Editing a nanobody against a SiaC family protein

The target is a SiaC family regulatory phosphoprotein domain-containing protein from the Bacteroidota/Chlorobiota group.

Target sequence, possibly one domain of the protein: MENLIIEGVKSTYFTPQVIFNAETGECSITGESYLEDTWDFYRPILGWLKQYAEEVKNPVTFTFDLTYYNTSSSKCFLDIVKQLKEYQDAGGSVVINWKHPEDDDDIREEAEDYKNFLNIDINIISY

Starting nanobody sequence: QVQLVESGGGLVQPGGSLRLSCAASGFTSSIYDAGWYRQAPGKQRELVARFFVWRKSTYADSVKGRFTISGDNAKNTVYLQMNSLKPEDTAVYYCNADQGFGEGFDDEYEYWGQGTQVTVSS

In silico complex, binder last:
């Protein structure tokens, strides 16, 4: 299957850079996420992960590297982590990294909330 | 078809309590978050409380300590417990809700109910 590569946008709305590598299973979402039609942006991302889990079935390393996001984006992140949990529960190998600026407790707390809600390990990385 | 139905409104004396319910039907997955908004005649709709399945709930300053929002995943229902009601709480209360990732997610992120009237009158 093909890689998923989406360049970030910084305009009246913000979308992150998306780099999903089908050969290595290395996936990242980097930057800022603030837009009105959030689901329309994240639907292909979730579709790609579903296809990868069904067809390729290789290890996935997923990194969230975000500096700002709204609540609608956070719901999409929850869906991503839930889908990764489902893959892991089905026998897949999943590593989730969540990066946050050291002075941003709200971004760190989000990952802790996902970890607790979904009962999945997330490597929380301060920088 | 996705539908939200509010219930539990009515007439109550100041200091009284009401429990609003918002029942969701037609969702293909669980409610991820839901909110209660209110609109008094001649005023703009305002957020009262939001429930999240993964985060702590949030409240408008005017209702903190008096109102509690909670969810029941098994019933796809969100509740607003309103205690120590005041005349200024009089409004039509609207529920909105959103579901997690699912096939057929439409162009709109959230669904709204038709509203339930709460009247606090001495």
């Amino acid at each position: 299957m093909e890689n998923l590569i989406i360049e970030g946008v910084k305009s009246t709305y913000f979308t992150p850079q998306v780099i999903f590598n089908a050969e290595t299973g290395e996936c990242s979402i980097t930057g800022e996420s603030y837009l009105e039609d959030t689901w329309d942006f994240y639907r292909p991302i979730l579709g790609w992960l579903k296809q990868y889990a069904e067809e390729v079935k290789n290890p996935v390393t997923f990194t969230f590297d975000l500096t700002y996001y709204n609540t609608s984006s956070s719901k999409c992140f929850l869906d991503i982590v839930k889908q990764l949990k489902e893959y892991q529960d089905a026998g897949g190998s999943v590593v989730i990294n969540w990066k946050h600026p050291e002075d941003d407790d709200d971004i760190r707390e989000e990952a802790e909330d996902y970890k607790n809600f979904l009962n999945i390990d997330i490597n929380i990385i301060s920088y | 078809q996705v539908q939200l139905v509010e219930s539990g409104g009515g007439l109550v004396q100041p200091g009284g309590s009401l429990r609003l319910s918002c029942a969701a039907s037609g969702f293909t997955s669980s409610i991820y978050d839901a909110g209660w908004y209110r609109q008094a005649p001649g005023k703009q709709r305002e957020l009262v409380a939001r429930f999240f399945v993964w985060r702590k709930s949030t409240y408008a300053d005017s209702v903190k300590g008096r109102f509690t929002i909670s969810g029941d995943n098994a019933k796809n229902t969100v509740y607003l417990q309103m205690n120590s009601l005041k005349p200024e709480d009089t409004a039509v209360y609207y529920c909105n809700a959103d579901q997690g990732f699912g096939e057929g997610f439409d162009d709109e992120y959230e669904y709204w109910g038709q509203g339930t009237q709460v009247t606090v009158s001495s």

The site is mostly helical. It combines the target's nonpolar and aromatic W39, L78, Y114 and F117, polar T71 and S74, and charged K75, D79, K82, E110 and D113, with Y69 in a loop.

All structures and binding effects here are predictions rather than measurements, and may be mistaken. Numbering is sequential along each chain and follows no antibody scheme. Residues belong to the binder unless marked as the target's. Each step edits the reference, the best design so far, beginning with the starting nanobody.

Problem 1. What do E103S, E108D and E110D in the binder's CDR3 do together?

Solution. The variant scores below the reference. None of these glutamates has a steady target contact, yet the edited binder cannot be placed with confidence. The contacts do not explain the loss.

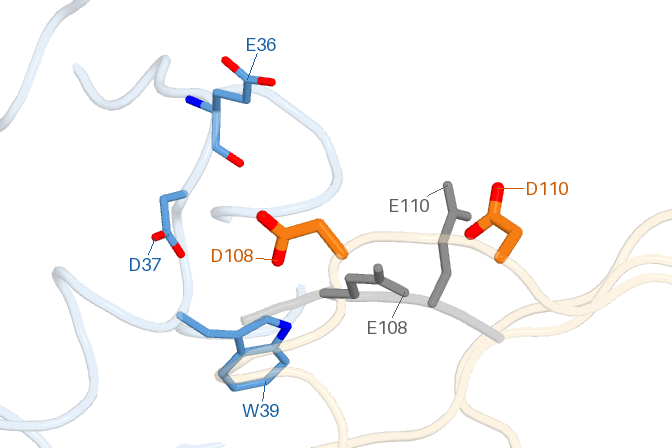
E108D and E110D near target E36, D37 and W39, with old side chains gray, new ones orange and target residues blue. Each close-up shows one of several predicted models, with close polar atoms joined by dashes; the description keeps to bonds found in a majority of the models.

Problem 2. How does D33I in CDR1 fare?

Solution. It is predicted to bind much more tightly and becomes the reference. D33 forms a salt bridge with target K75, whereas I33 only grazes target T71 and K75. Elsewhere, Q99 gains a backbone hydrogen bond to target K75, and R55 loses its hydrogen bond to target T71. Burying a carboxylate here may cost more than the salt bridge repays, especially as D98 already pairs with that lysine.

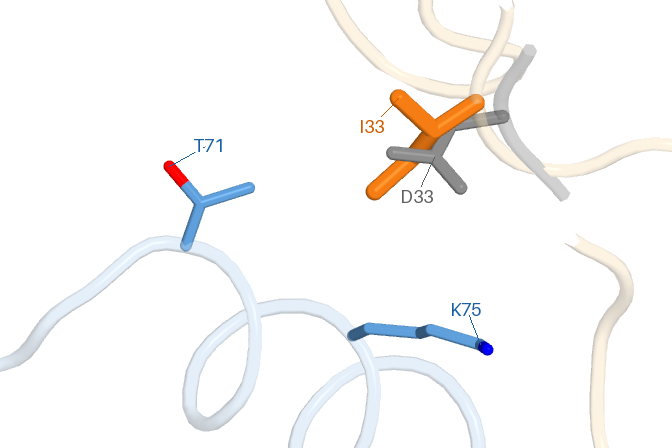
D33I beside target T71 and K75.

Problem 3. What follows from D98N in CDR3?

Solution. It is predicted to diminish binding, so D98 stays. The salt bridge with target K75 gives way to a faint contact. Asparagine is similar in size but neutral, suggesting that charge matters at this position.

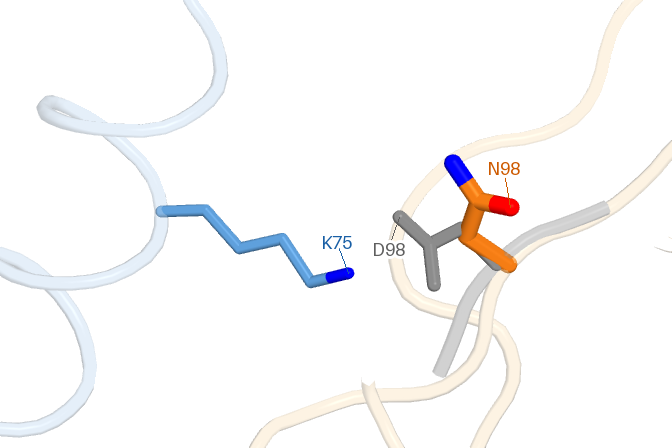
D98N beside target K75.

Problem 4. What does E108D in CDR3 do alone?

Solution. It scores about level, and the reference stands. Neither the longer nor the shorter acid makes a lasting contact with the target.

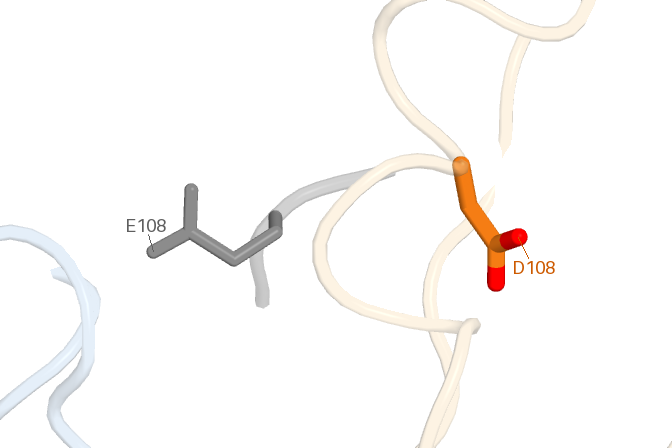
E108D, with the old binder laid onto the new pose and no target residue close enough to draw.

Problem 5. How do F52Y, V53W and R55H in CDR2 fare?

Solution. They come out far behind in the prediction. In the reference, F52 brushes target T71 and V53 rests on target F117. R55 hydrogen-bonds to target S74, forms a salt bridge with target E110 and lies against target D113. The variant has no reliable pose. Losing arginine's reach and charge could be responsible, as could the added bulk.

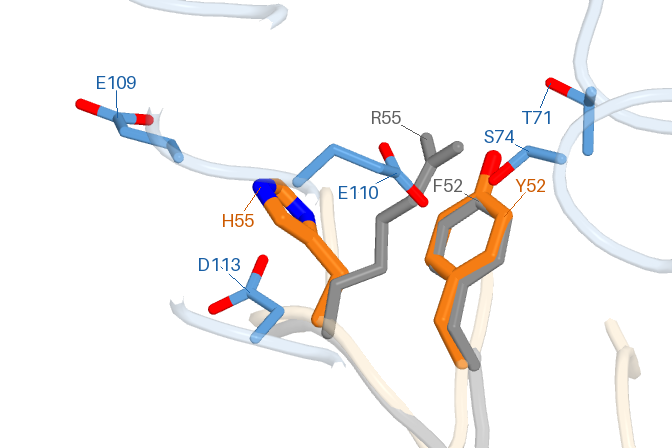
R55H and F52Y laid onto the earlier pose, near target T71, S74, E110 and D113.

Problem 6. What is the effect of G104S in CDR3?

Solution. It is predicted to be harmless, but is not kept. Glycine's glancing contact with target W39 disappears with serine, so it probably contributes little.

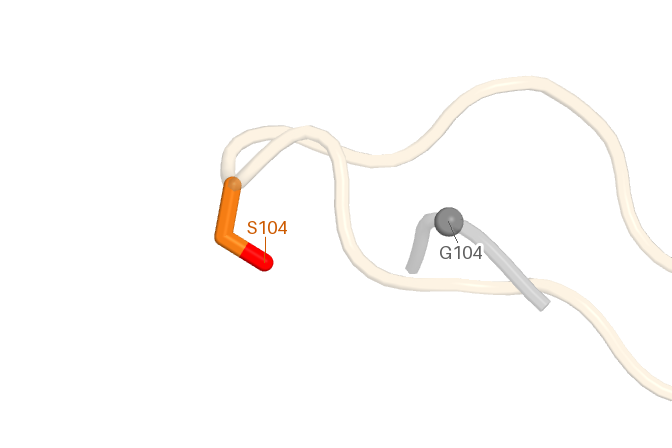
G104S, with the old binder laid onto the new pose.

Problem 7. What happens with Y32W in CDR1 plus V53W and R55S in CDR2?

Solution. The variant scores far below the reference. Y32 normally sits against target K75, L78 and D79 and hydrogen-bonds to that aspartate. Tryptophan lacks its hydroxyl, serine cannot supply R55's salt bridge, and W53 may crowd target F117. With no dependable pose, these remain possible causes only.

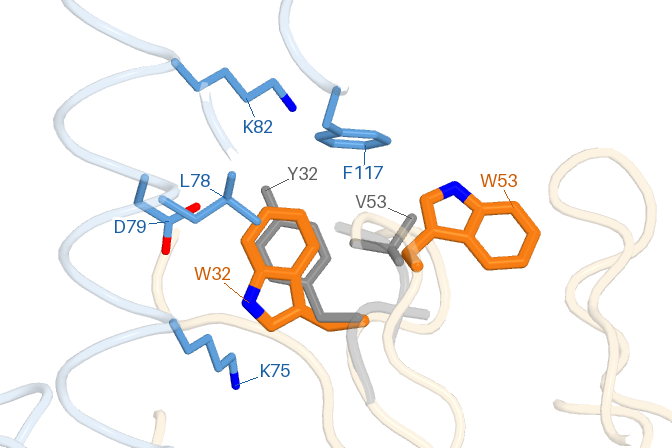
Y32W and V53W laid onto the earlier pose, near target K75, L78, D79 and F117.

Problem 8. How does W54N in CDR2 fare with G100Q and G104K in CDR3?

Solution. Predicted binding is much weaker, and the binder's placement is uncertain. W54 nestles among target S74, K75, L78, Y114 and F117 and hydrogen-bonds to target E110. Asparagine is probably too small to cover that surface. The glycines make only light contacts, G100 with target K75 and D79 and G104 with target W39, but replacing them could also distort the loop.

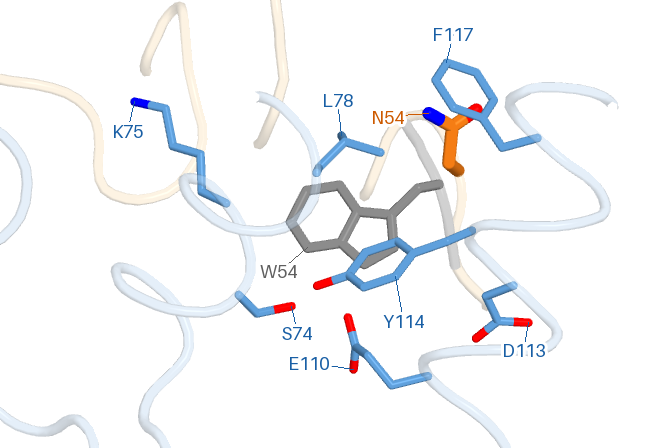
W54N laid onto the earlier pose, near target K75, L78, E110, Y114 and F117.

Problem 9. What does F101L in CDR3 do?

Solution. It roughly ties in the prediction, and F101 stays. Leucine keeps the packing against target W39, L46 and D79 and the backbone hydrogen bond to target D79. A nonpolar side chain seems sufficient here, even without a ring.

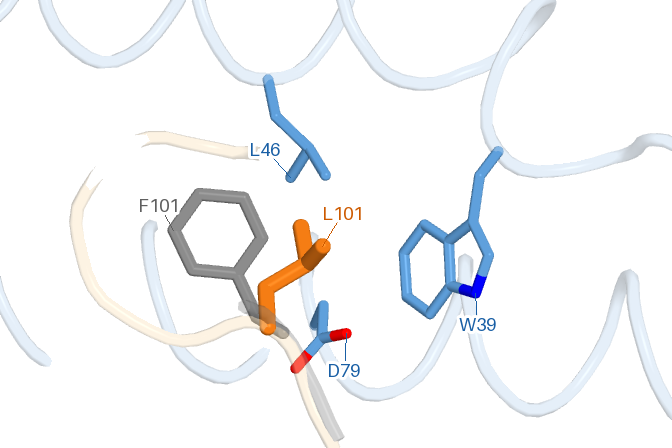
F101L beside target W39, L46 and D79.

Problem 10. What comes of I33D in CDR1 with G104S and D106E in CDR3?

Solution. The set is predicted to be very harmful. D33 regains its salt bridge with target K75 and R55 its hydrogen bond to target T71, while Q99 loses its backbone bond to target K75. S104 loses a faint contact with target W39, and E106 gains one. Since this reverses step 2 and G104S alone is neutral, I33D is the likely cause.

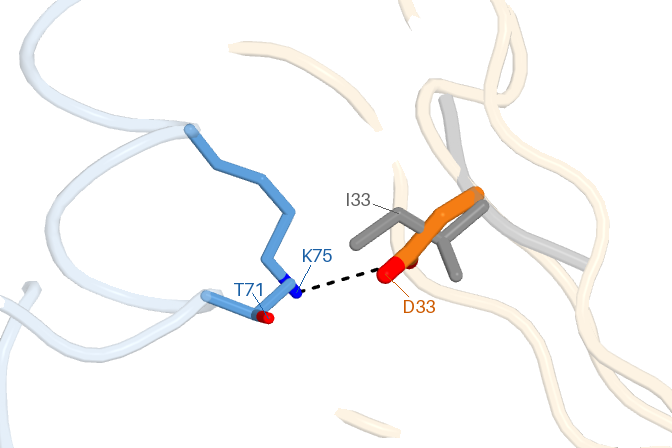
I33D beside target T71 and K75.

Problem 11. How do Y32R, R55L and G104R, one in each CDR, fare?

Solution. They score far below the reference, and no convincing pose emerges. The edits remove the tyrosine ring beside target L78 and the charge paired with target E110, and add bulk near target W39. Their separate effects cannot be told apart.

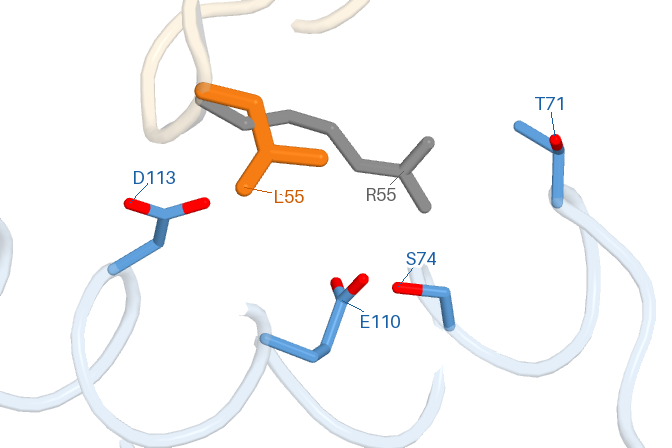
R55L laid onto the earlier pose, near target T71, S74, E110 and D113.

Problem 12. What happens with V53I in CDR2 plus D98E and E108D in CDR3?

Solution. The set is predicted to boost binding, and all three edits join I33 in the new reference. I53 rests on target F117 as valine does, E98 preserves the salt bridge with target K75, and position 108 still has no steady contact. E108D alone is neutral, so fuller packing at 53 or longer reach at 98 may explain the gain, though neither is isolated.

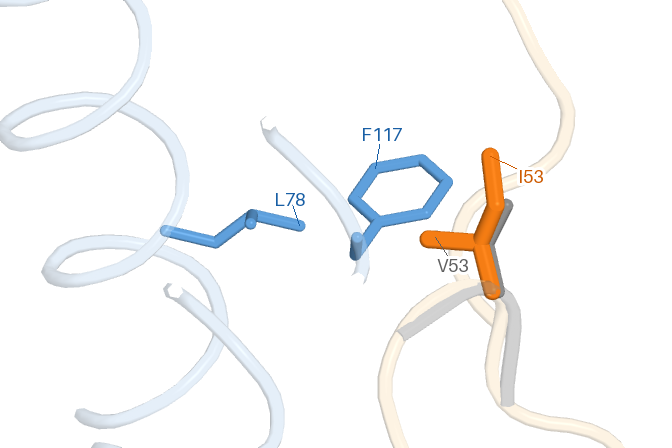
V53I beside target L78 and F117.

Problem 13. What do F52Y and K56P in CDR2 do with D106N in CDR3?

Solution. Predicted binding is about unchanged, and the edits are dropped. Y52 touches target T71 more lightly than F52 does, P56 picks up a marginal contact with target D113, and position 106 remains unengaged. This tolerance suggests that F52Y is not the main cause of the loss in step 5.

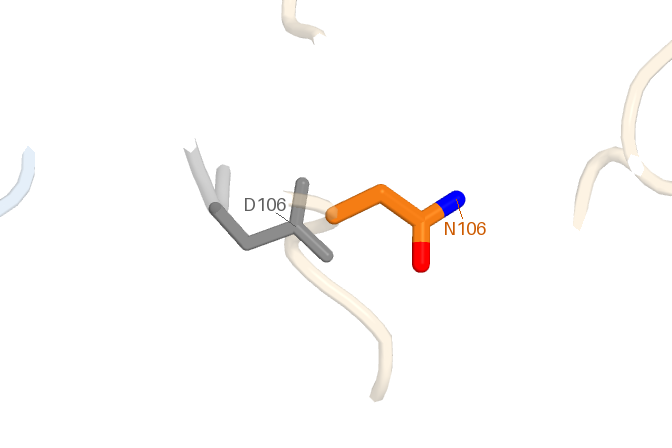
D106N, with no target residue close enough to draw.

Problem 14. How does I33F in CDR1 fare with F101Y and Y109N in CDR3?

Solution. The variant comes out far behind in the prediction, and its pose shifts. F33 lies against target K75 as I33 does. Y101 keeps target W39 but trades target D79 for target K75, while position 109 has no stable contact before or after. The larger residue at 33 or the new hydroxyl at 101 may displace the binder.

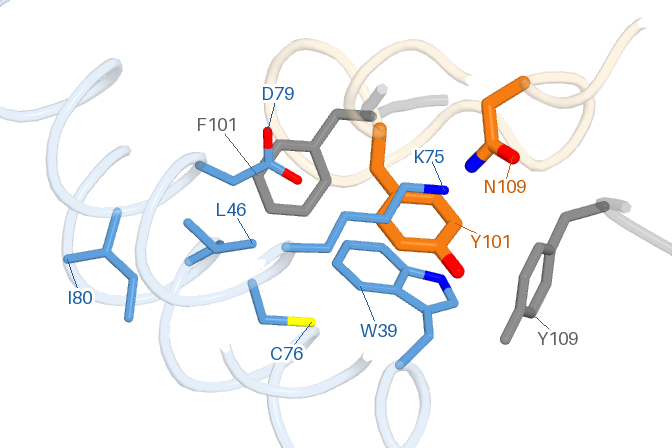
F101Y and Y109N with target W39, L46, K75 and D79.

Problem 15. What follows from R55E in CDR2 with Q99Y and G100R in CDR3?

Solution. They are predicted to diminish binding sharply, leaving no trustworthy pose. R55E puts an acid where arginine pairs with target E110, so repulsion is plausible. The other edits could disturb Q99's backbone hydrogen bond to target K75 or crowd target D79, which G100 just reaches.

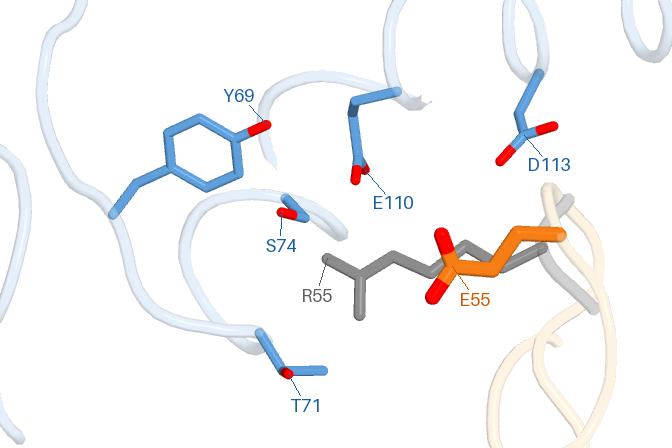
R55E laid onto the earlier pose, near target S74, E110 and D113.

Problem 16. What is the effect of Y32L, R55F and F105L, one in each CDR?

Solution. The variant is predicted to bind much more weakly, and its position is unresolved. Leucine cannot reproduce Y32's hydrogen bond to target D79, nor phenylalanine R55's polar links to target S74 and E110. Those losses probably outweigh any change at F105, which only skims target K75.

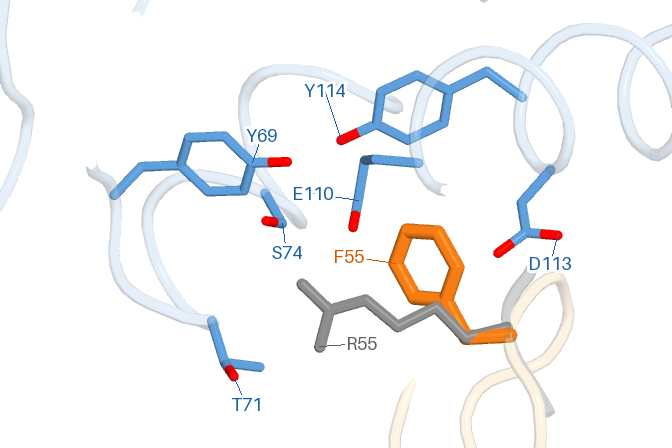
R55F laid onto the earlier pose, near target S74, E110, D113 and Y114.

Problem 17. What does F105R in CDR3 do?

Solution. It scores about the same and is not adopted. A slight contact with target K75 becomes a slight contact with target W39, as might be expected at the rim of an interface.

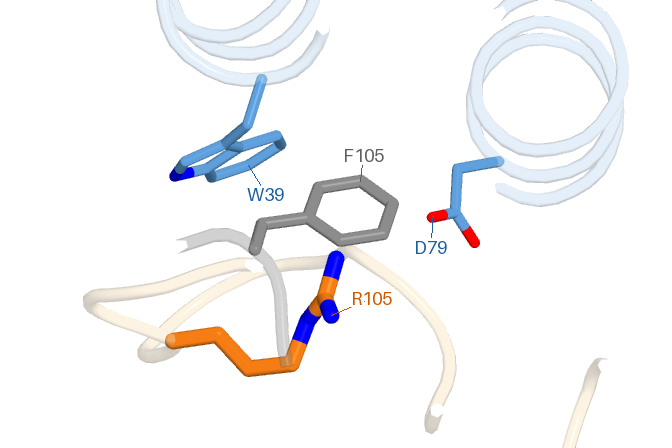
F105R near target W39 and D79, with the old binder laid onto the new pose.

Problem 18. How does I33K in CDR1 fare with F101L and Y109R in CDR3?

Solution. The variant scores far below the reference and cannot be placed reliably. I33 leans on target K75, so a lysine there may be repelled. F101L alone is tolerated beside target W39 and D79 in step 9. Y109 has no steady contact, but an effect of Y109R cannot be excluded.

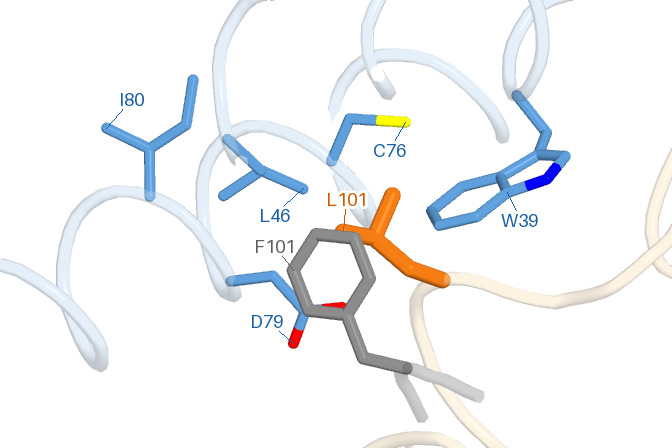
F101L near target W39, L46 and D79.

The best design is the reference from step 12, carrying D33I, V53I, D98E and E108D. It scores far above the start, and its predicted interface is moderately confident.

Final sequence: QVQLVESGGGLVQPGGSLRLSCAASGFTSSIYIAGWYRQAPGKQRELVARFFIWRKSTYADSVKGRFTISGDNAKNTVYLQMNSLKPEDTAVYYCNAEQGFGEGFDDDYEYWGQGTQVTVSS

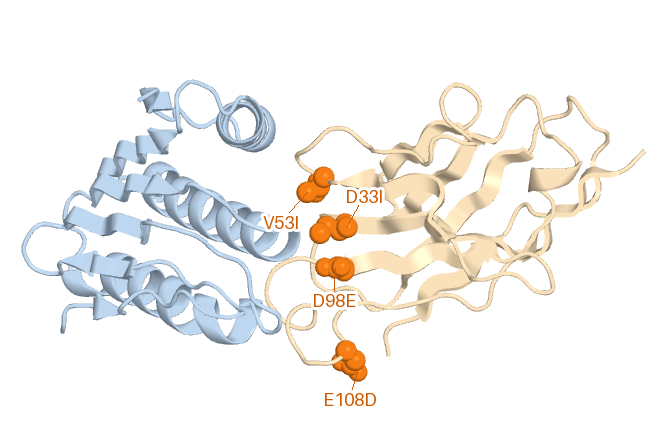
The final complex, with the target pale blue, the binder pale orange and side chains that differ from the start as orange spheres.

The predictions favor a binder that meets target K75 with nonpolar isoleucine at 33, an acid at 98 and a backbone hydrogen bond from Q99. Single edits support avoiding aspartate at 33 and keeping the charge at 98. The favored designs also place isoleucine or valine at 53 against target F117, and phenylalanine or leucine at 101 against target W39.

The rest of the modelled interface relies on Y32 bonding to target D79, W54 covering the patch around target L78, Y114 and F117, and R55 reaching target S74 and E110. Every variant replacing one of these scores far lower, though always alongside other edits. With the same caveat, the predictions disfavor lysine or phenylalanine at 33, tryptophan at 53 and tyrosine at 101. Positions 104, 105 and 108 tolerate the single edits tried, with no predicted gain.